# Designing a minibinder against glycine cleavage system H protein

How does a small protein grip a surface crowded with charge? This site on the bacterial glycine cleavage system H protein mixes arginines, lysines and a glutamate with small strand residues and nonpolar patches. A binder must cover the nonpolar surface without stranding polar groups away from water.

Target sequence: MNELIYKGCKIPSELYYDIENQVWYKLEPDGTVRVGATDIGQTRAGRMVNVRIKPPGKHVPKGKPIASLESGKWTGPIPAVIEGQVVERNEALFDTPDLINDDPYGKGWIARLKPTNLEMDLKDLVTGEEAIRRMKEYIDREGVECKSS

Starting minibinder, 66 residues: DDEDEEAAKRPAVQAEIEGLAEYYLENKVLRNKDGTLQTKEELKAFFTQLVEMGSEKELAAYRAAQ

Co-folded model of the target and the binder:
């Protein structure tokens, strides 16, 4: 996985991003998408203490929560930009929610969806060089500094 | 889904959400990303979203864990 590191924050180049909410999406070869919080997002939110994830088989409409996160200093949703049916959730997060902090792009993944409107929903996300530019702007504007690994 | 959204509207569930939001306000210091303290209304919205995700049983677990 190729990634840029900017002010300690890891930004993989091949993901699609919701910049405002700091959510990443990975297109899988089987047509599903994997979802998680970014390194920037986990840094801002703080160490996770509780995570709940919509169950497999359920549909997540655009804008509705895929998951709910609680840290020691913040609560909030992971809202869907790519709508779809949950096909798998990371149940390790129920016992070890801080995997989101320690490995946000790997073991800290949150859910896997079967998209219902992928091509249209991807238009609301950014990737590649534009995502890198937007993430650097976000990091500078919000004053984020991530822990380097 | 529709069943989870209907569950969130039930008076007993609303009372539980209210109690959890009050507990969180009294016992935790939670902030929005802009640094402002999260309000009771924002905490109620968070717990409402939990029920709407099919986590009604999890409200009881949240209280018990406190």
């Amino acid at each position: 996985m190729n990634e840029l590191i900017y002010k300690g924050c890891k930004i993989p180049s091949e993901l699609y991003y919701d910049i405002e909410n700091q959510v990443w999406y990975k297109l899988e070869p089987d047509g599903t998408v994997r979802v998680g919080a970014t390194d920037i997002g986990q840094t801002r939110a703080g160490r996770m203490v509780n995570v709940r994830i919509k169950p497999p088989g359920k549909h997540v409409p655009k804008g509705k929560p895929i998951a709910s996160l609680e840290s020691g200093k913040w609560t909030g949703p992971i809202p869907a930009v790519i709508e779809g049916q949950v096909v798998e959730r990371n149940e390790a997060l129920f016992d070890t929610p801080d995997l989101i902090n320690d490995d946000p792009y790997g073991k800290g993944w949150i859910a896997r969806l079967k998209p219902t409107n992928l091509e249209m929903d991807l238009k609301d996300l950014v990737t590649g060089e534009e995502a890198i530019r937007r993430m650097k702007e976000y990091i500078d504007r919000e004053g984020v500094e991530c822990k380097s690994s | 889904d529709d069943e989870d959204e209907e569950a969130a509207k039930r008076p007993a569930v609303q009372a539980e959400i209210e109690g959890l939001a009050e507990y969180y306000l009294e016992n935790k210091v939670l902030r929005n990303k802009d640094g402002t303290l999260q309000t009771k209304e924002e905490l109620k919205a968070f717990f409402t979203q939990l029920v709407e995700m099919g986590s009604e049983k999890e409200l009881a677990a949240y209280r018990a864990a406190q």

All structures and outcomes here are computed predictions about the interface, not measurements. Each round edits the working design, meaning the best binder so far.

## Round 1: Y62→T

Binder Y62, in helix 4, rests against target N50 and R52. How does Y62→T change predicted affinity?

Result: Probably lowers it. Threonine hydrogen-bonds to target R52, but that apparently cannot replace the ring's packing.

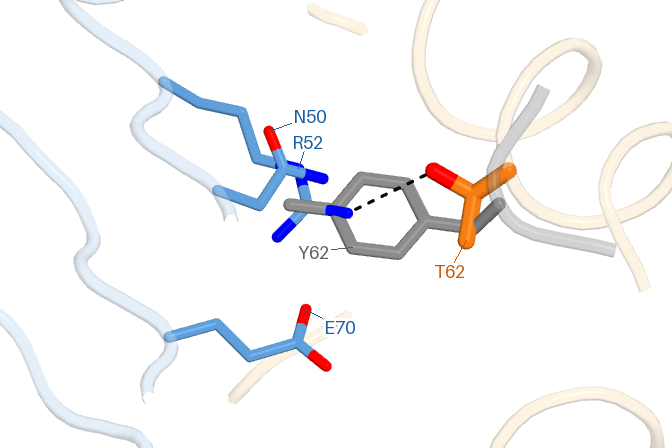
Y62→T, with the old side chain gray, the new one orange, and target N50, R52 and E70 blue. Each close-up shows one of several predicted models, with close polar atoms joined by dashes; the text counts only contacts that most of the models share.

## Round 2: F46→S

Binder F46, in helix 3, covers target S68, L69, T75 and G76. Should I expect F46→S to leave binding intact, or change it?

Result: Expect a change, much for the worse. The variant has no reliable placement on the target, probably because serine is too small and polar to cover this patch.

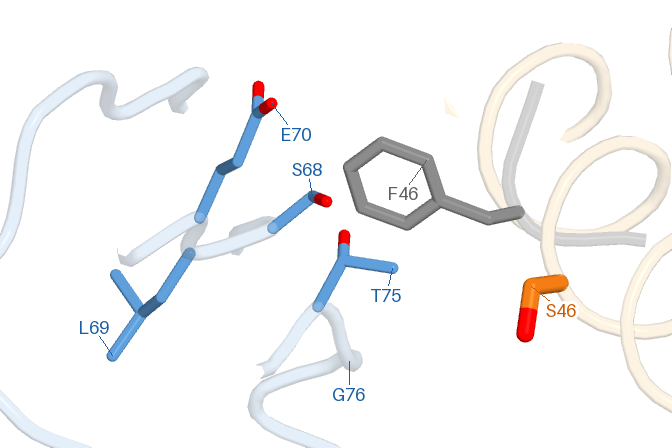
F46→S beside target S68, L69, T75 and G76.

## Round 3: E58→W

Binder E58, in helix 4, lies against target R52 and forms a salt bridge with it. Does E58→W gain or lose predicted affinity?

Result: It loses a great deal, and its modelled position becomes uncertain. Trading a complementary charge for bulk is the likely cause.

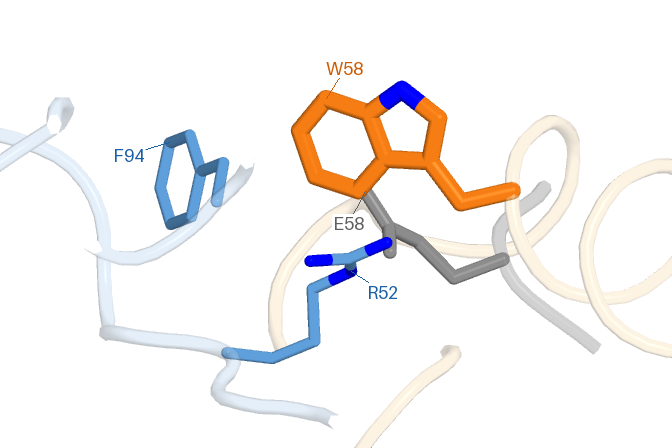
E58→W near target R52 and F94.

## Round 4: M53→R

Binder M53, in helix 3, touches target R52, I53, P65 and A67. Where do predictions sort M53→R: stronger binder, weaker binder, or no change?

Result: Much weaker binder, with no dependable bound arrangement. Arginine presumably brings unwelcome charge to a largely nonpolar patch beside target R52.

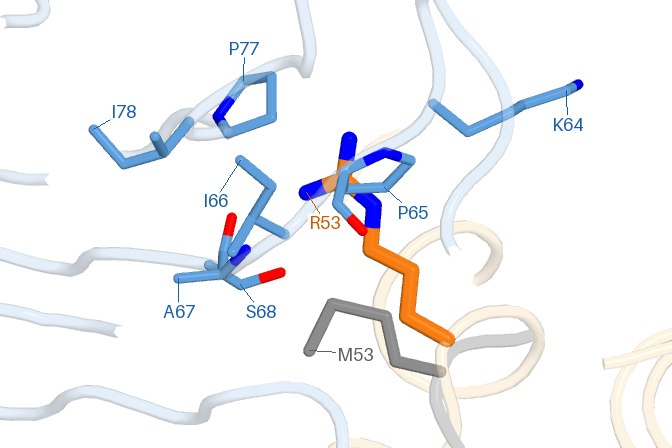
M53→R, overlaid on the earlier design's pose, with target P65, A67 and S68.

## Round 5: S55→E

Binder S55, in helix 4, makes no consistent target contact. Up, down, or flat: how does S55→E affect modelled binding?

Result: Sharply down. No convincing complex emerges, and the contacts do not explain why.

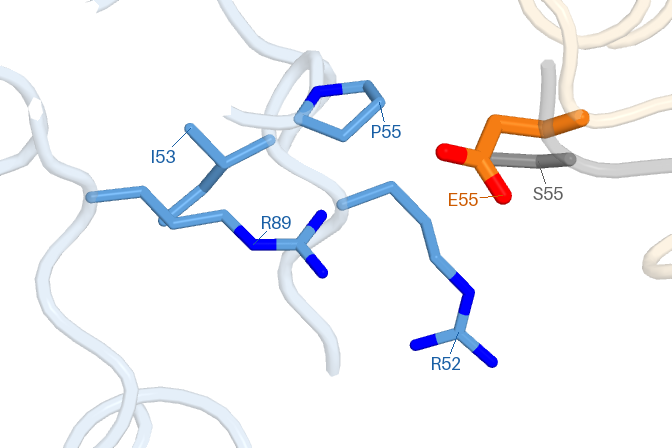
S55→E near target R52, I53, P55 and R89.

## Round 6: F46→Y

The binder's F46 ring sits on target S68, L69, T75 and G76. Would dropping F46→Y from the panel mean missing a better binder?

Result: No; predicted binding declines. Tyrosine hydrogen-bonds to target E70 but leaves L69 and G76, while binder K28 loses its salt bridge to that glutamate. The hydroxyl may shift the ring and compete with the lysine.

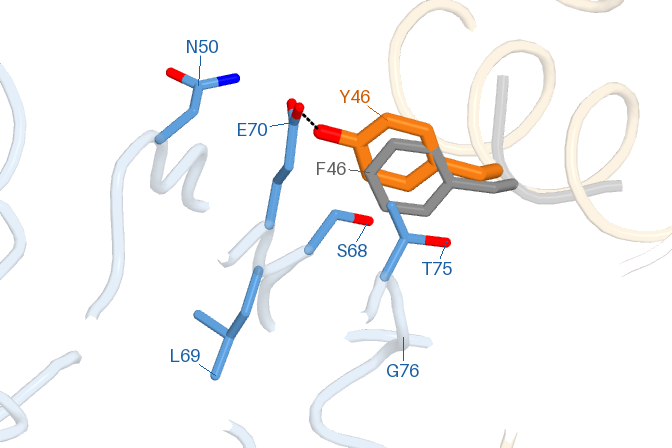
F46→Y among target S68, L69, E70, T75 and G76.

## Round 7: L30→V

L30, in a binder loop, leans on target K73 and W74. How does L30→V change predicted affinity?

Result: Probably lowers it greatly, leaving the binding geometry unresolved. Shorter and branched nearer the backbone, valine may seat this loop poorly.

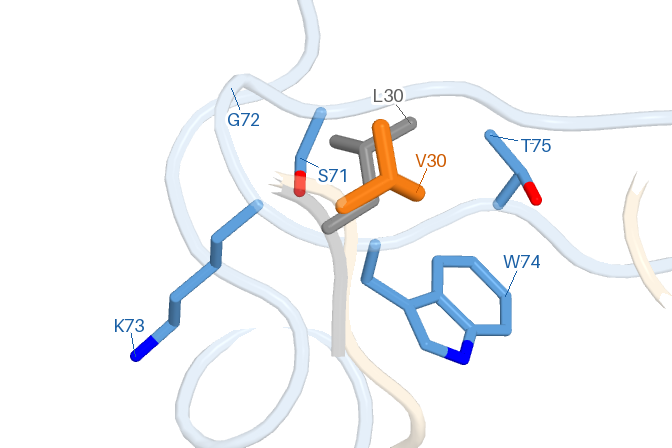
L30→V beside target K73, W74 and T75.

## Round 8: K33→F

Binder loop residue K33 touches target R44 and W74, with a backbone hydrogen bond to R44. Should I expect K33→F to preserve binding, or change it?

Result: Expect a change for the better, and K33→F enters the working design. Phenylalanine keeps those contacts and adds target A45, while binder Q49 reaches target P77. A neutral ring probably suits this patch better than a positive charge beside arginine.

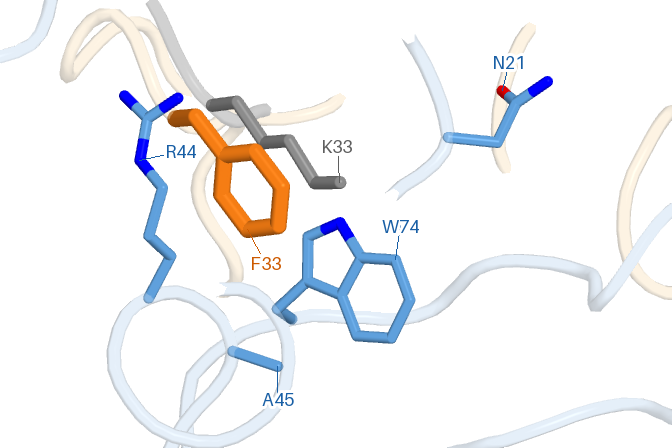
K33→F with target R44, A45 and W74.

## Round 9: K28→R

Binder loop residue K28 forms a salt bridge with target E70. Does K28→R gain or lose affinity?

Result: It loses predicted affinity. Arginine keeps the bridge and hydrogen-bonds to the backbone of target S71, and binder D4 pairs with target K58. However, binder F46 and Q49 lose target G76 and P77 respectively, suggesting that the larger group disturbs the fit.

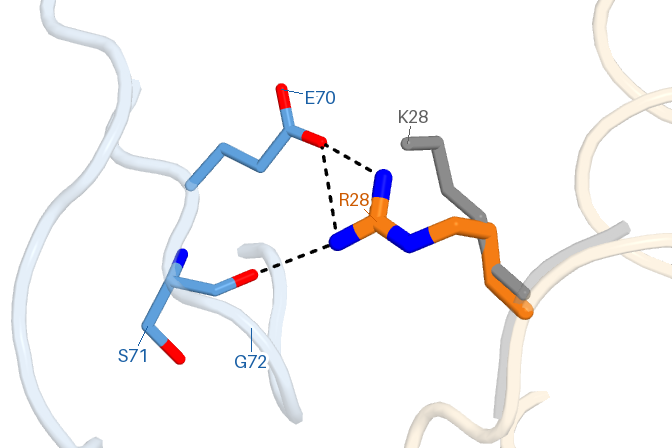
K28→R near target E70, S71 and G72.

## Round 10: E58→W

With F33 now in the binder, its E58 still touches and pairs with target R52. Is E58→W predicted to be a stronger binder, a weaker one, or no different?

Result: Weaker binder. Tryptophan finds no lasting target contact, supporting the inference that this position needs its salt bridge.

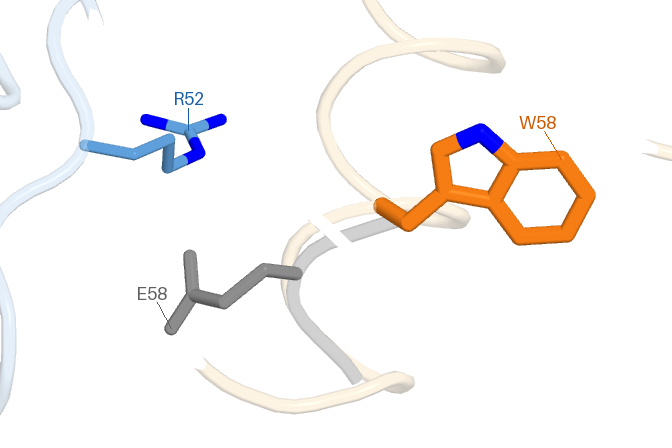
E58→W beside target R52.

## Round 11: S55→F

Binder S55 still has no regular partner on the target. Does S55→F send modelled binding up, down, or leave it flat?

Result: Far up, and S55→F joins K33→F in the working design. The ring settles against target R52 and I53 as nearby packing rearranges, with binder M53 leaving R52. It probably buries surface that serine cannot reach.

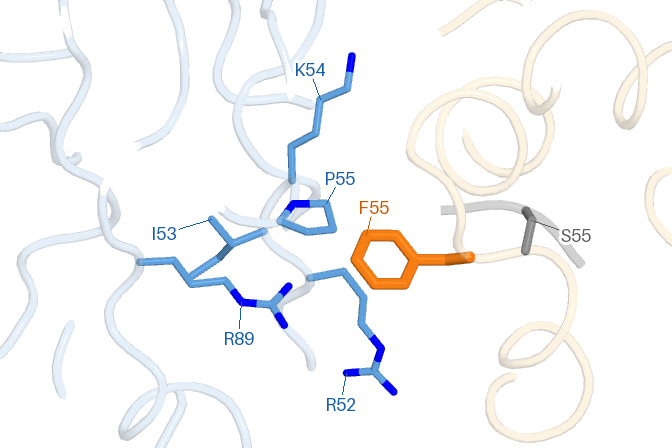
S55→F, with the earlier binder overlaid on the variant's pose, near target R52, I53 and P55.

## Round 12: L30→V

In the binder carrying F33 and F55, L30 contacts target K73 and W74. Would skipping L30→V mean missing a better binder?

Result: No; predicted binding declines. Valine keeps both contacts and adds target T75, but the bridge from binder K28 to target E70 disappears. The added phenylalanines may now hold the complex together despite a poorly seated loop.

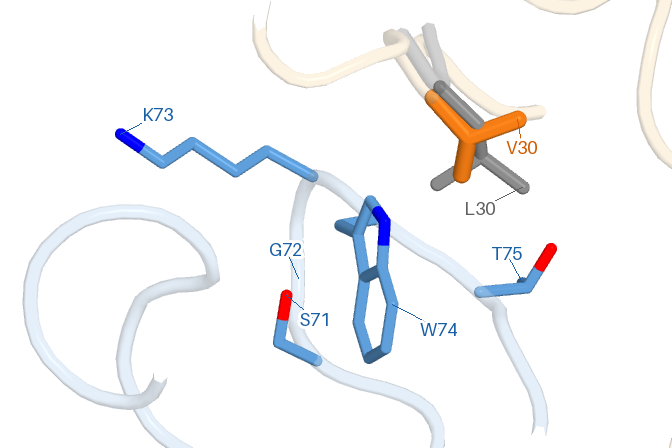
L30→V with target K73, W74 and T75.

## Round 13: F55→L

Binder F55 lies against target R52 and I53. How does F55→L change predicted affinity?

Result: Probably leaves it about unchanged, so F55 stays. Leucine touches target R52 and P55, suggesting that nonpolar bulk matters here more than aromaticity.

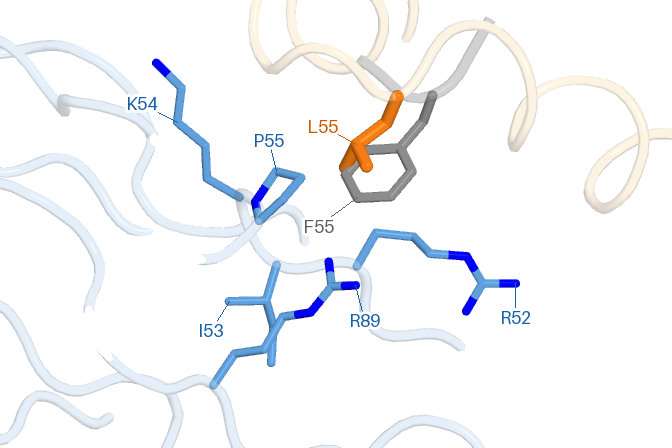
F55→L beside target R52, I53 and P55.

## Round 14: L50→H

Binder L50, in helix 3, meets target R52 and S68. Should I expect L50→H to leave binding intact, or change it?

Result: Expect a large change for the worse. Histidine still touches target R52 and hydrogen-bonds to S68, so the contacts alone do not explain the drop. Burying a polar ring may cost more than the bond repays.

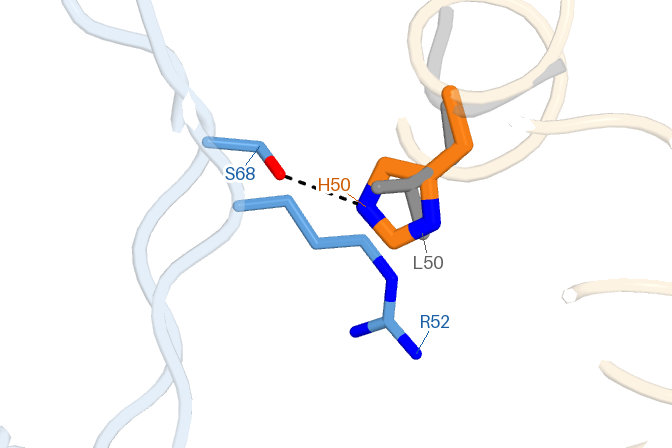
L50→H with target R52 and S68.

## Round 15: F33→W

Binder F33 covers target R44, A45 and W74, with a backbone hydrogen bond to R44. Does F33→W gain or lose affinity?

Result: Neither; predicted affinity is about the same, and F33 stays. Tryptophan retains these contacts and adds target Q22, but phenylalanine apparently covers the useful surface already.

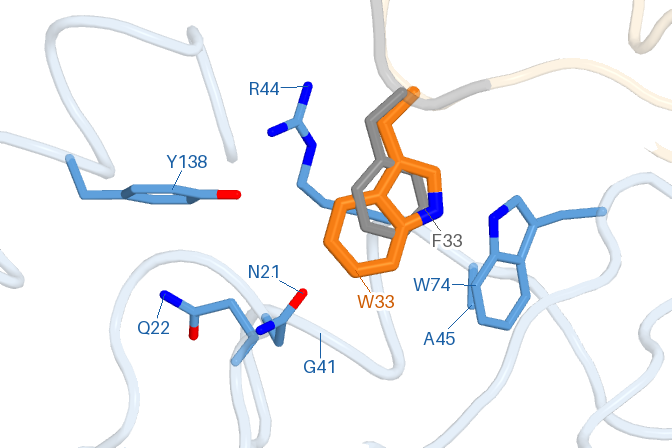
F33→W among target Q22, R44, A45 and W74.

## Round 16: F55→W

Binder F55 contacts target R52 and I53. Which predicted bin fits F55→W: stronger binder, weaker binder, or no change?

Result: Weaker binder. Tryptophan touches target R52 and F94 and hydrogen-bonds to the I53 backbone, while binder M53 loses target S68. The larger ring may exceed the space that suits phenylalanine or leucine.

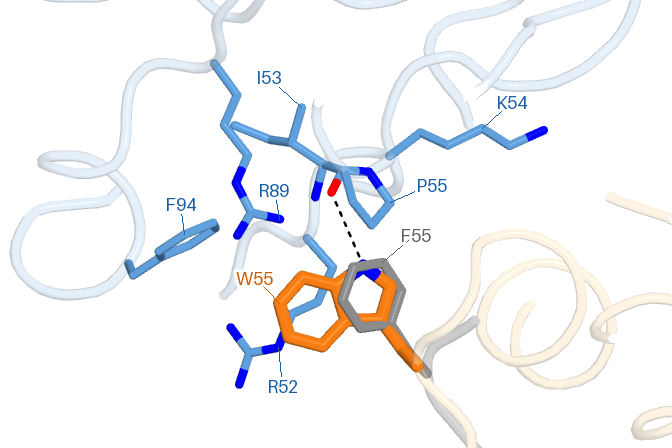
F55→W near target R52, I53 and F94.

## Round 17: M53→V

Binder M53 now spans target I53, K54, P65, A67 and S68. Up, down, or flat: what does M53→V do to computed binding?

Result: Far down. Valine retains only target K54 and P65, and the salt bridge from binder K28 to target E70 is lost. Methionine's long, flexible chain seems to fill space that valine leaves empty.

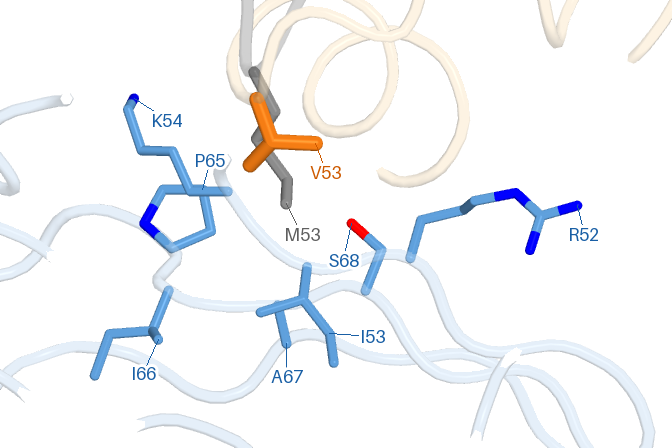
M53→V among target I53, K54, P65, A67 and S68.

## Round 18: L43→I

Binder L43, in helix 3, only grazes target T75. Would leaving out L43→I mean missing a better binder?

Result: No, it is predicted to bind about the same, so L43 stays. Isoleucine makes no persistent target contact, suggesting a peripheral position.

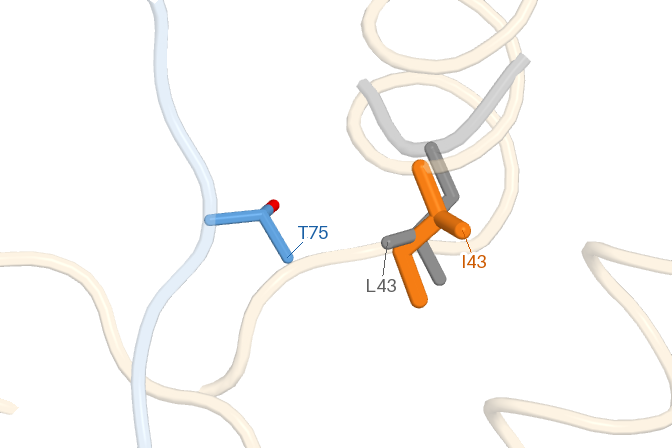
L43→I near target T75.

## What does this target want from a binder?

The best design overall carries K33→F + S55→F and is predicted to bind far better than the start, with a confidently modelled interface.

Final sequence: DDEDEEAAKRPAVQAEIEGLAEYYLENKVLRNFDGTLQTKEELKAFFTQLVEMGFEKELAAYRAAQ

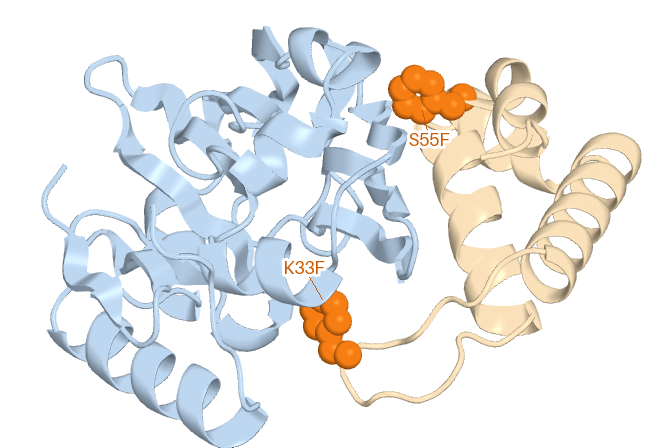
The final complex, with the target pale blue, the binder pale orange, and the side chains from K33→F + S55→F as orange spheres.

The predictions favor well-sized nonpolar side chains. Binder position 33 suits phenylalanine or tryptophan against target R44, A45 and W74, and position 55 suits phenylalanine or leucine beside target R52. Binder L30, F46, L50, M53 and Y62 supply further packing, each preferred over every replacement tried.

They also favor keeping the salt bridges from binder K28 to target E70 and from binder E58 to target R52. Hydrogen bonds from binder Y24, R31 and Q38 persist, though no edit tests them.

The predictions argue against shrinking the packing residues, adding charge at binder positions 53 or 55, placing more polar rings at 46 or 50, and using tryptophan at 55 or 58. An extra hydrogen bond is no guarantee of improvement when it disturbs an existing fit.